The target is the ribosomal protein S18 acetylase RimI-like enzyme from Actinomycetes.

Target sequence: MDLDLRLAGADDWEAFRALRLRALVDSPDAFGATLAEARSQPESVWRERVDGSAGPVVLARLGGVPVGMGGLYVPEGGDRSMVWGMWVAPEARGRGVADAIVRRLVTESERFGRPVELHVTDGNDGARRLYERNGFVDTGQRERVRAGSALMMGTLRLRD

Starting binder: MSLKAEKEVKEIIKKSKEVEKLFEIHKEDAEKSMKLFKKQAKLNKKLARVRERTKREGKDDEDVKEYFDRVQKFLVEIFMKIGHKLFPPG

Predicted structure:
Amino acid sequence: MDLDLRLAGADDWEAFRALRLRALVDSPDAFGATLAEARSQPESVWRERVDGSAGPVVLARLGGVPVGMGGLYVPEGGDRSMVWGMWVAPEARGRGVADAIVRRLVTESERFGRPVELHVTDGNDGARRLYERNGFVDTGQRERVRAGSALMMGTLRLRD
Amino acid sequence: MSLKAEKEVKEIIKKSKEVEKLFEIHKEDAEKSMKLFKKQAKLNKKLARVRERTKREGKDDEDVKEYFDRVQKFLVEIFMKIGHKLFPPG
């Protein structure tokens, strides 16, 4: 079964929405948004989150089936880019899909000429190892996942 | 810095403050948050154009460059706050 990575456009919004909803069901504490919030979003918001206007979004498919995603948020005038929304479906894990997505995002980041950062929730050792083997280094910075949450996350930065 | 550029930057700041106020009111509404995100993106782009024009005209001495840096930082902070809602970490 062939792995296909493509940059998403607005017409990929249904595949994107399906992956995001699965991710929130699978790991409700690992993301900054809740399932209820995601379900209430209109089509127009889903389209605009994935259309590339705020930065590239990579969708991964196996045999035509969406199985993973990750994006790069590149704020206009900002001093860094942020990896967001990384998730790979359980049925596609252990096949290098997450590594392929991260490597594609790192490649896409080069044209923006700024540092690349991301957040990893405490206890998510798999994600931490994934990012570290792909060139990210722990900055030592820590913050709460959400206001009032006991769950913390650390900031990793891509080594240049 | 020309009088025209100065007026444009002041108007951009005023509009960005309005965007921030509206975001704090409406941040649980995803559609309104996305509209504010796009409006702020346009304001950041407009600032960049005014800055580039000031540079091309040779009117960007060190004090003016520092002023643009402060304004840009302010606008980017607003943009990041809204973006964090729409593109949450994870």
């Amino acid at each position: 079964m062939d792995l296909d990575l493509r940059l998403a456009g607005a017409d990929d919004w249904e595949a994107f929405r399906a992956l995001r909803l699965r991710a929130l069901v699978d790991s409700p504490d690992a993301f900054g948004a809740t399932l209820a919030e995601a379900r209430s979003q209109p089509e127009s918001v889903w389209r605009e989150r994935v259309d590339g206007s705020a930065g590239p979004v990579v969708l991964a498919r196996l045999g035509g089936v969406p199985v993973g995603m990750g994006g790069l948020y590149v704020p206009e005038g900002g001093d860094r880019s942020m990896v967001w929304g990384m998730w790979v479906a359980p049925e596609a894990r252990g096949r290098g899909v997450a590594d392929a997505i991260v490597r594609r995002l790192v490649t896409e980041s080069e044209r923006f000429g700024r540092p690349v950062e991301l957040h990893v929730t405490d206890g998510n050792d798999g994600a931490r190892r994934l990012y570290e083997r792909n060139g990210f280094v722990d900055t030592g910075q820590r913050e709460r996942v959400r206001a009032g949450s006991a769950l913390m996350m650390g900031t990793l930065r891509l080594r240049d | 810095m020309s009088l025209k550029a100065e007026k444009e930057v002041k108007e951009i700041i005023k509009k960005s403050k309005e965007v921030e106020k509206l975001f704090e009111i409406h941040k649980e509404d995803a559609e309104k948050s996305m509209k504010l995100f796009k409006k702020q993106a346009k304001l950041n782009k407009k600032l960049a154009r005014v800055r580039e024009r000031t540079k091309r005209e040779g009117k960007d001495d060190e004090d003016v460059k520092e002023y643009f840096d402060r304004v840009q930082k302010f606008l980017v902070e607003i943009f990041m706050k809204i973006g964090h809602k729409l593109f949450p970490p994870g």

Every structure and outcome described here was computed, and none was measured.

## Candidate 1: M80E

M80E was expected to hurt binding badly. In the third helix of the starting binder, our first reference, M80 lay against the target's Y73, P75 and M82. With glutamate, the complex could not be modelled reliably, probably because a charge is costly to bury among such nonpolar neighbours.

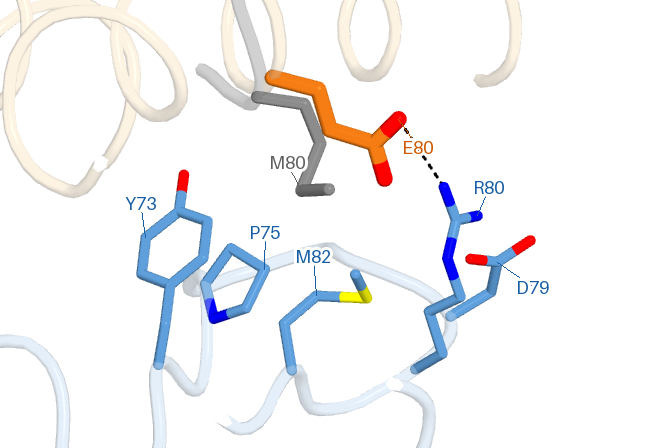
M80E near target Y73, P75 and M82, with the old side chain gray, the new one orange and target residues blue. Here and below, any dashes link polar atoms that lie close in one sampled model; a bond that most other predictions lack is treated as absent in the text.

## Candidate 2: V76H

The prediction was that V76H would hurt. Binder V76, a turn earlier in that helix, rested on the target's loop glycines G77 and G78. Histidine gave no dependable binding arrangement; its larger, polar ring may fit poorly so close to the target's backbone.

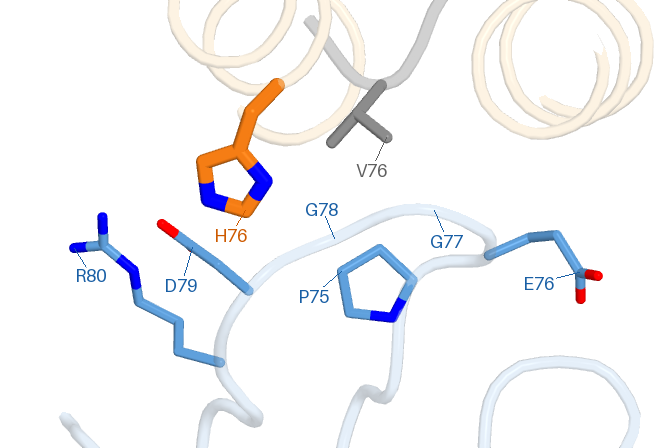
V76H beside the target loop containing G77 and G78.

## Candidate 3: H84F

H84F was expected to help greatly, and became the reference. The histidine, late in the third helix, had made no consistent contact, whereas phenylalanine reached target F31 and M153, suggesting that a nonpolar ring suited this greasy surface. In the binder's tail, P89 also met target F31, and G90 gained a backbone hydrogen bond to target R20.

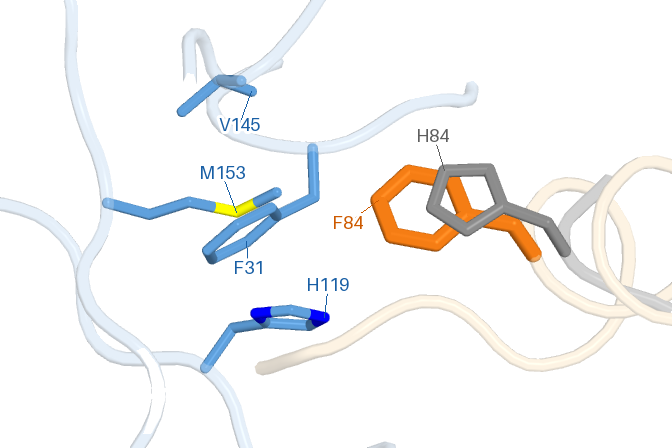
H84F with target F31, H119 and M153.

## Candidate 4: F37V

With F37V, predicted binding was hurt severely. From the binder's second helix, F37 had covered target A54 and Y73, but valine only grazed Y73, apparently too short to replace the ring. Binder N44 also traded its hold on target E76 for contact with G77, and binder M34 lost target V45.

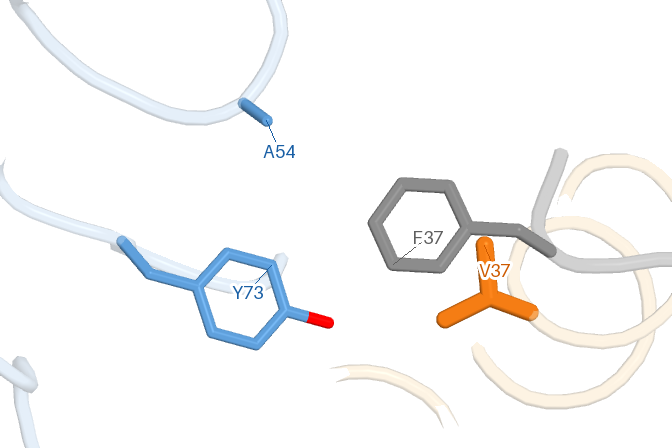
F37V opposite target A54 and Y73.

## Candidate 5: P88S

P88S, too, was expected to hurt considerably. This tail proline had formed a main-chain hydrogen bond with target G85, and serine left the binder's placement uncertain. Serine can make the same bond, so the likelier loss was proline's rigidity, which may have held the tail in shape.

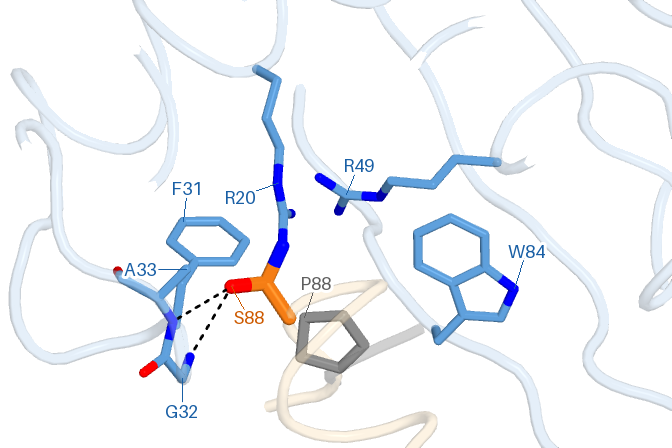
P88S amid target R20, F31, R49 and W84.

## Candidate 6: K45R

K45R was expected to make little difference, and was not kept. Lysine and arginine both leaned on target E76 from the binder's second helix, as one might expect of similarly long, positive side chains.

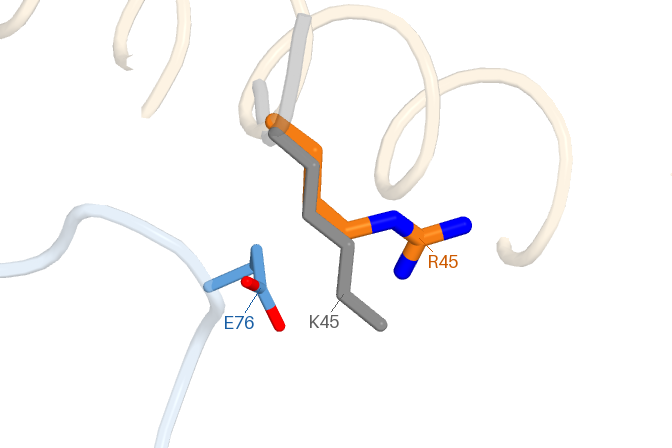
K45R next to target E76.

## Candidate 7: A41R

The modelling indicated that A41R would help, so it joined H84F in the reference. Alanine in the second helix had only brushed target E76; arginine was long enough to hydrogen-bond to the backbone of target S53, a plausible source of the gain.

Nearby contacts rearranged as well. Binder F84 left target M153 for Y73 and M82, binder P89 moved from target F31 to M82, and binder M80 lost touch with M82.

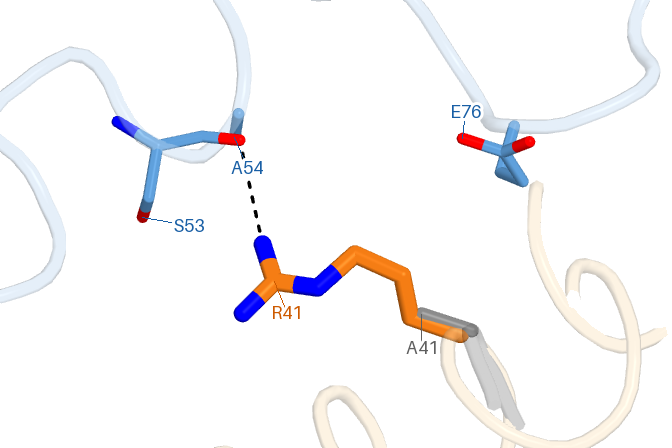
A41R with target S53, A54 and E76.

## Candidate 8: F79Y

F79Y left predicted binding essentially unchanged, and the reference stood. At this third-helix position, either ring lay along target P75 and E76 while the main chain hydrogen-bonded to target Y73. The added hydroxyl found no partner, and a new contact between binder R41 and target E76 brought no evident benefit.

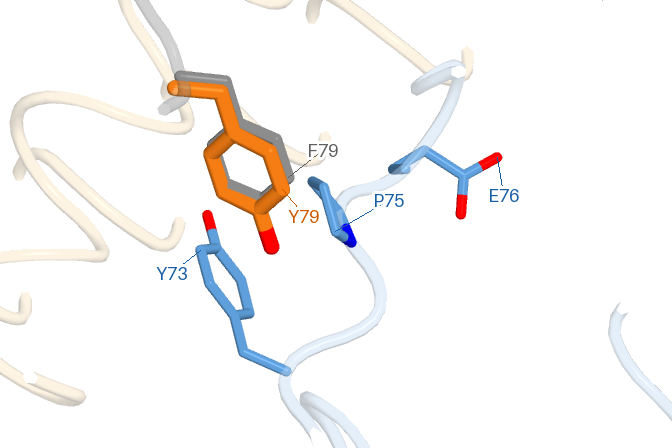
F79Y alongside target Y73, P75 and E76.

## Candidate 9: K45N

A large penalty came with K45N, which was expected to hurt binding. Asparagine still touched target E76, just as lysine had, so the contacts do not explain the result.

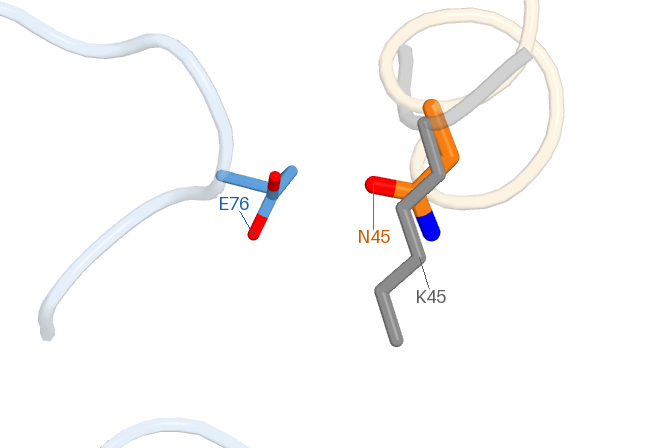
K45N facing target E76.

## Candidate 10: V76I

V76I was predicted to hurt, and was dropped. Isoleucine kept valine's contacts with target G77 and G78. Since both it and histidine are larger than valine and both fared worse, space against this loop may simply be tight.

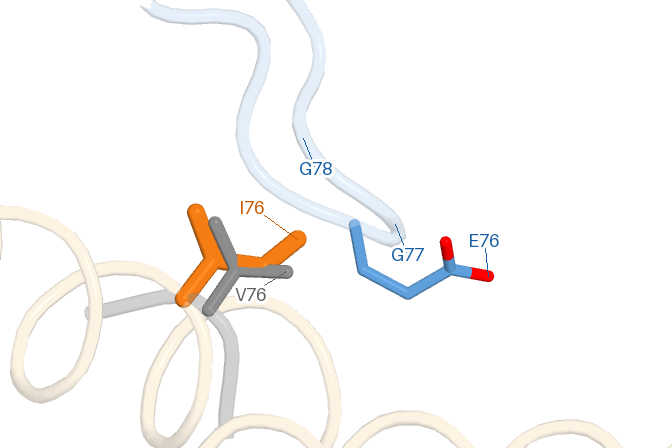
V76I against target E76, G77 and G78.

## Candidate 11: M34N

M34N was expected to hurt a great deal. In the reference, this second-helix methionine stretched across target V45 and E48; with asparagine, no convincing complex emerged. A short, polar amide presumably could not supply the same flexible nonpolar surface.

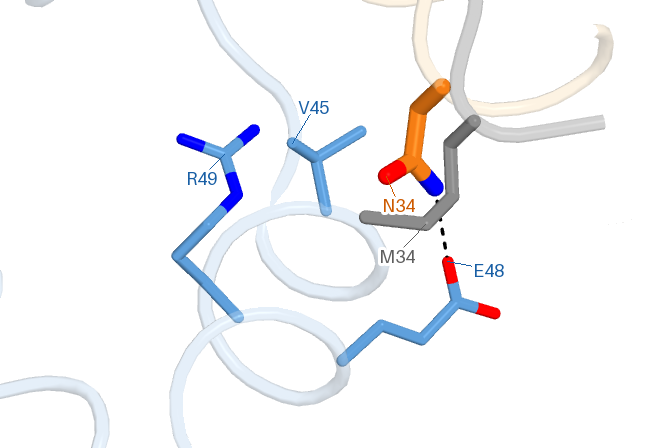
M34N near target V45, E48 and R49.

## Candidate 12: M80N

Predicted binding was badly hurt by M80N. Methionine by now touched only target P75, yet asparagine kept no lasting contact and the binder shifted. Binder N44 let go of target E76, and binder Q72 moved its hydrogen bond from the backbone of target G77 to that of E76. A new salt bridge from binder R41 to target E76 did not compensate. Together with M80E, this suggested that the position needs a nonpolar side chain.

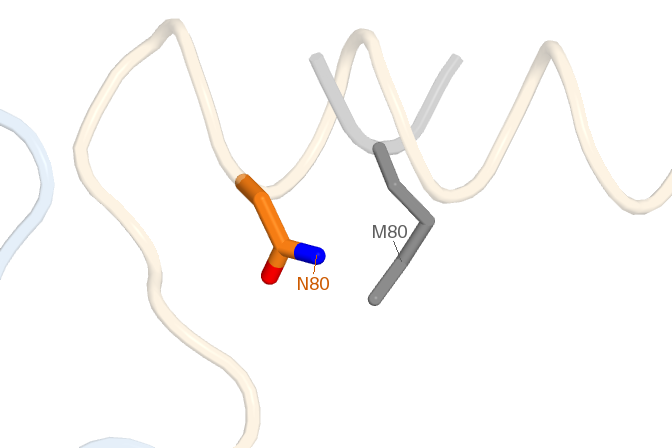
M80N, with the old binder laid onto the new pose and no target residue close enough to draw.

## Candidate 13: F87H

F87H was expected to hurt substantially. In the binder's tail, F87 nestled among target R49, A54, Y73 and W84, and with histidine there was no trustworthy model of the complex. This largely aromatic pocket probably needs a nonpolar ring, which the smaller, polar imidazole imitates poorly.

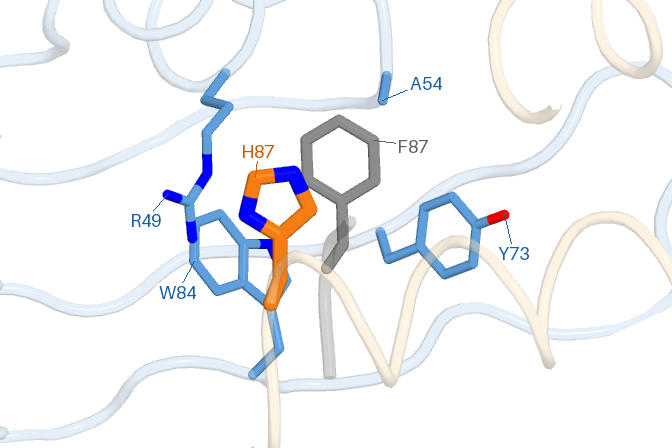
F87H among target R49, A54, Y73 and W84.

## Candidate 14: F79E

F79E was expected to help markedly, and was carried into the reference. Glutamate preserved phenylalanine's contacts with target P75 and E76 and its main-chain bond to Y73, while adding hydrogen bonds to Y73 and the backbone of E76. The carboxylate seemed to satisfy polar groups that neither aromatic ring had used.

Binder R41 also gained a hydrogen bond to the backbone of target V74 and contact with E76, and binder M34 reached target R49.

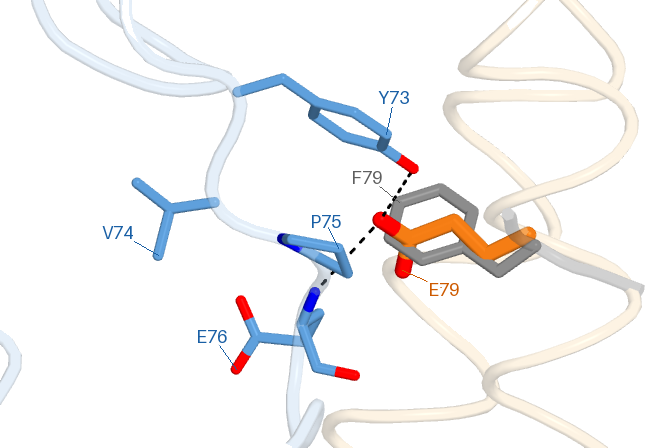
F79E with target Y73, V74, P75 and E76.

## Candidate 15: K45V

K45V was expected neither to help nor to hurt, and the reference stayed. Valine touched target E76 like every other residue tried here. Neither length nor positive charge therefore seemed essential, which left asparagine's penalty unexplained.

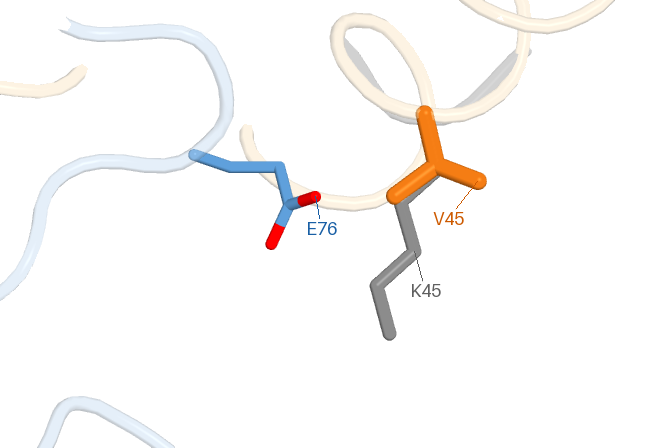
K45V beside target E76.

## What the target favors

The best design carried H84F + A41R + F79E. It was predicted to bind far better than the start, with a confidently modelled interface.

Final binder: MSLKAEKEVKEIIKKSKEVEKLFEIHKEDAEKSMKLFKKQRKLNKKLARVRERTKREGKDDEDVKEYFDRVQKFLVEIEMKIGFKLFPPG

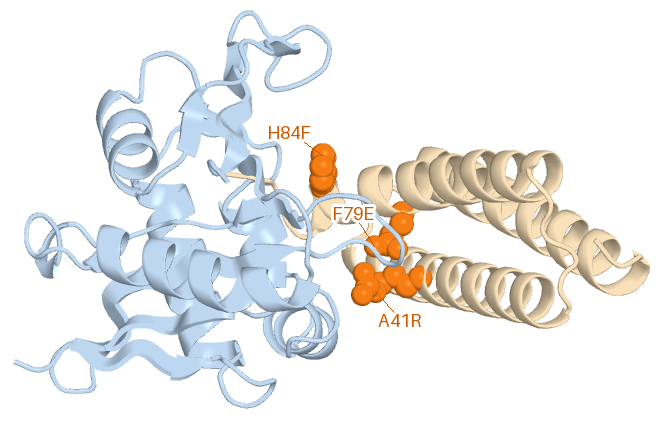
The final complex, with the target pale blue, the binder pale orange and side chains that differ from the start as orange spheres.

The predictions favor nonpolar cover around target Y73. That means phenylalanine at binder positions 37, 84 and 87, which between them also reach target A54, M82 and W84. They likewise favor methionine at binder 80, against target P75, and at binder 34, across target V45, E48 and R49.

Along the target's backbone, they favor side chains that can hydrogen-bond. Binder R41 reached target S53 and V74 and, in the final model, formed a salt bridge with E76, while binder E79 bonded to target Y73 and the E76 backbone. Binder 76 did best as a compact valine against the glycine loop, and proline was preferred to serine at binder 88.

The substitutions to avoid, on these predictions, are polar residues at binder 34, 80, 84 or 87, a small side chain at 37, and extra bulk at 76. Binder 45 accepted lysine, arginine or valine, but not asparagine.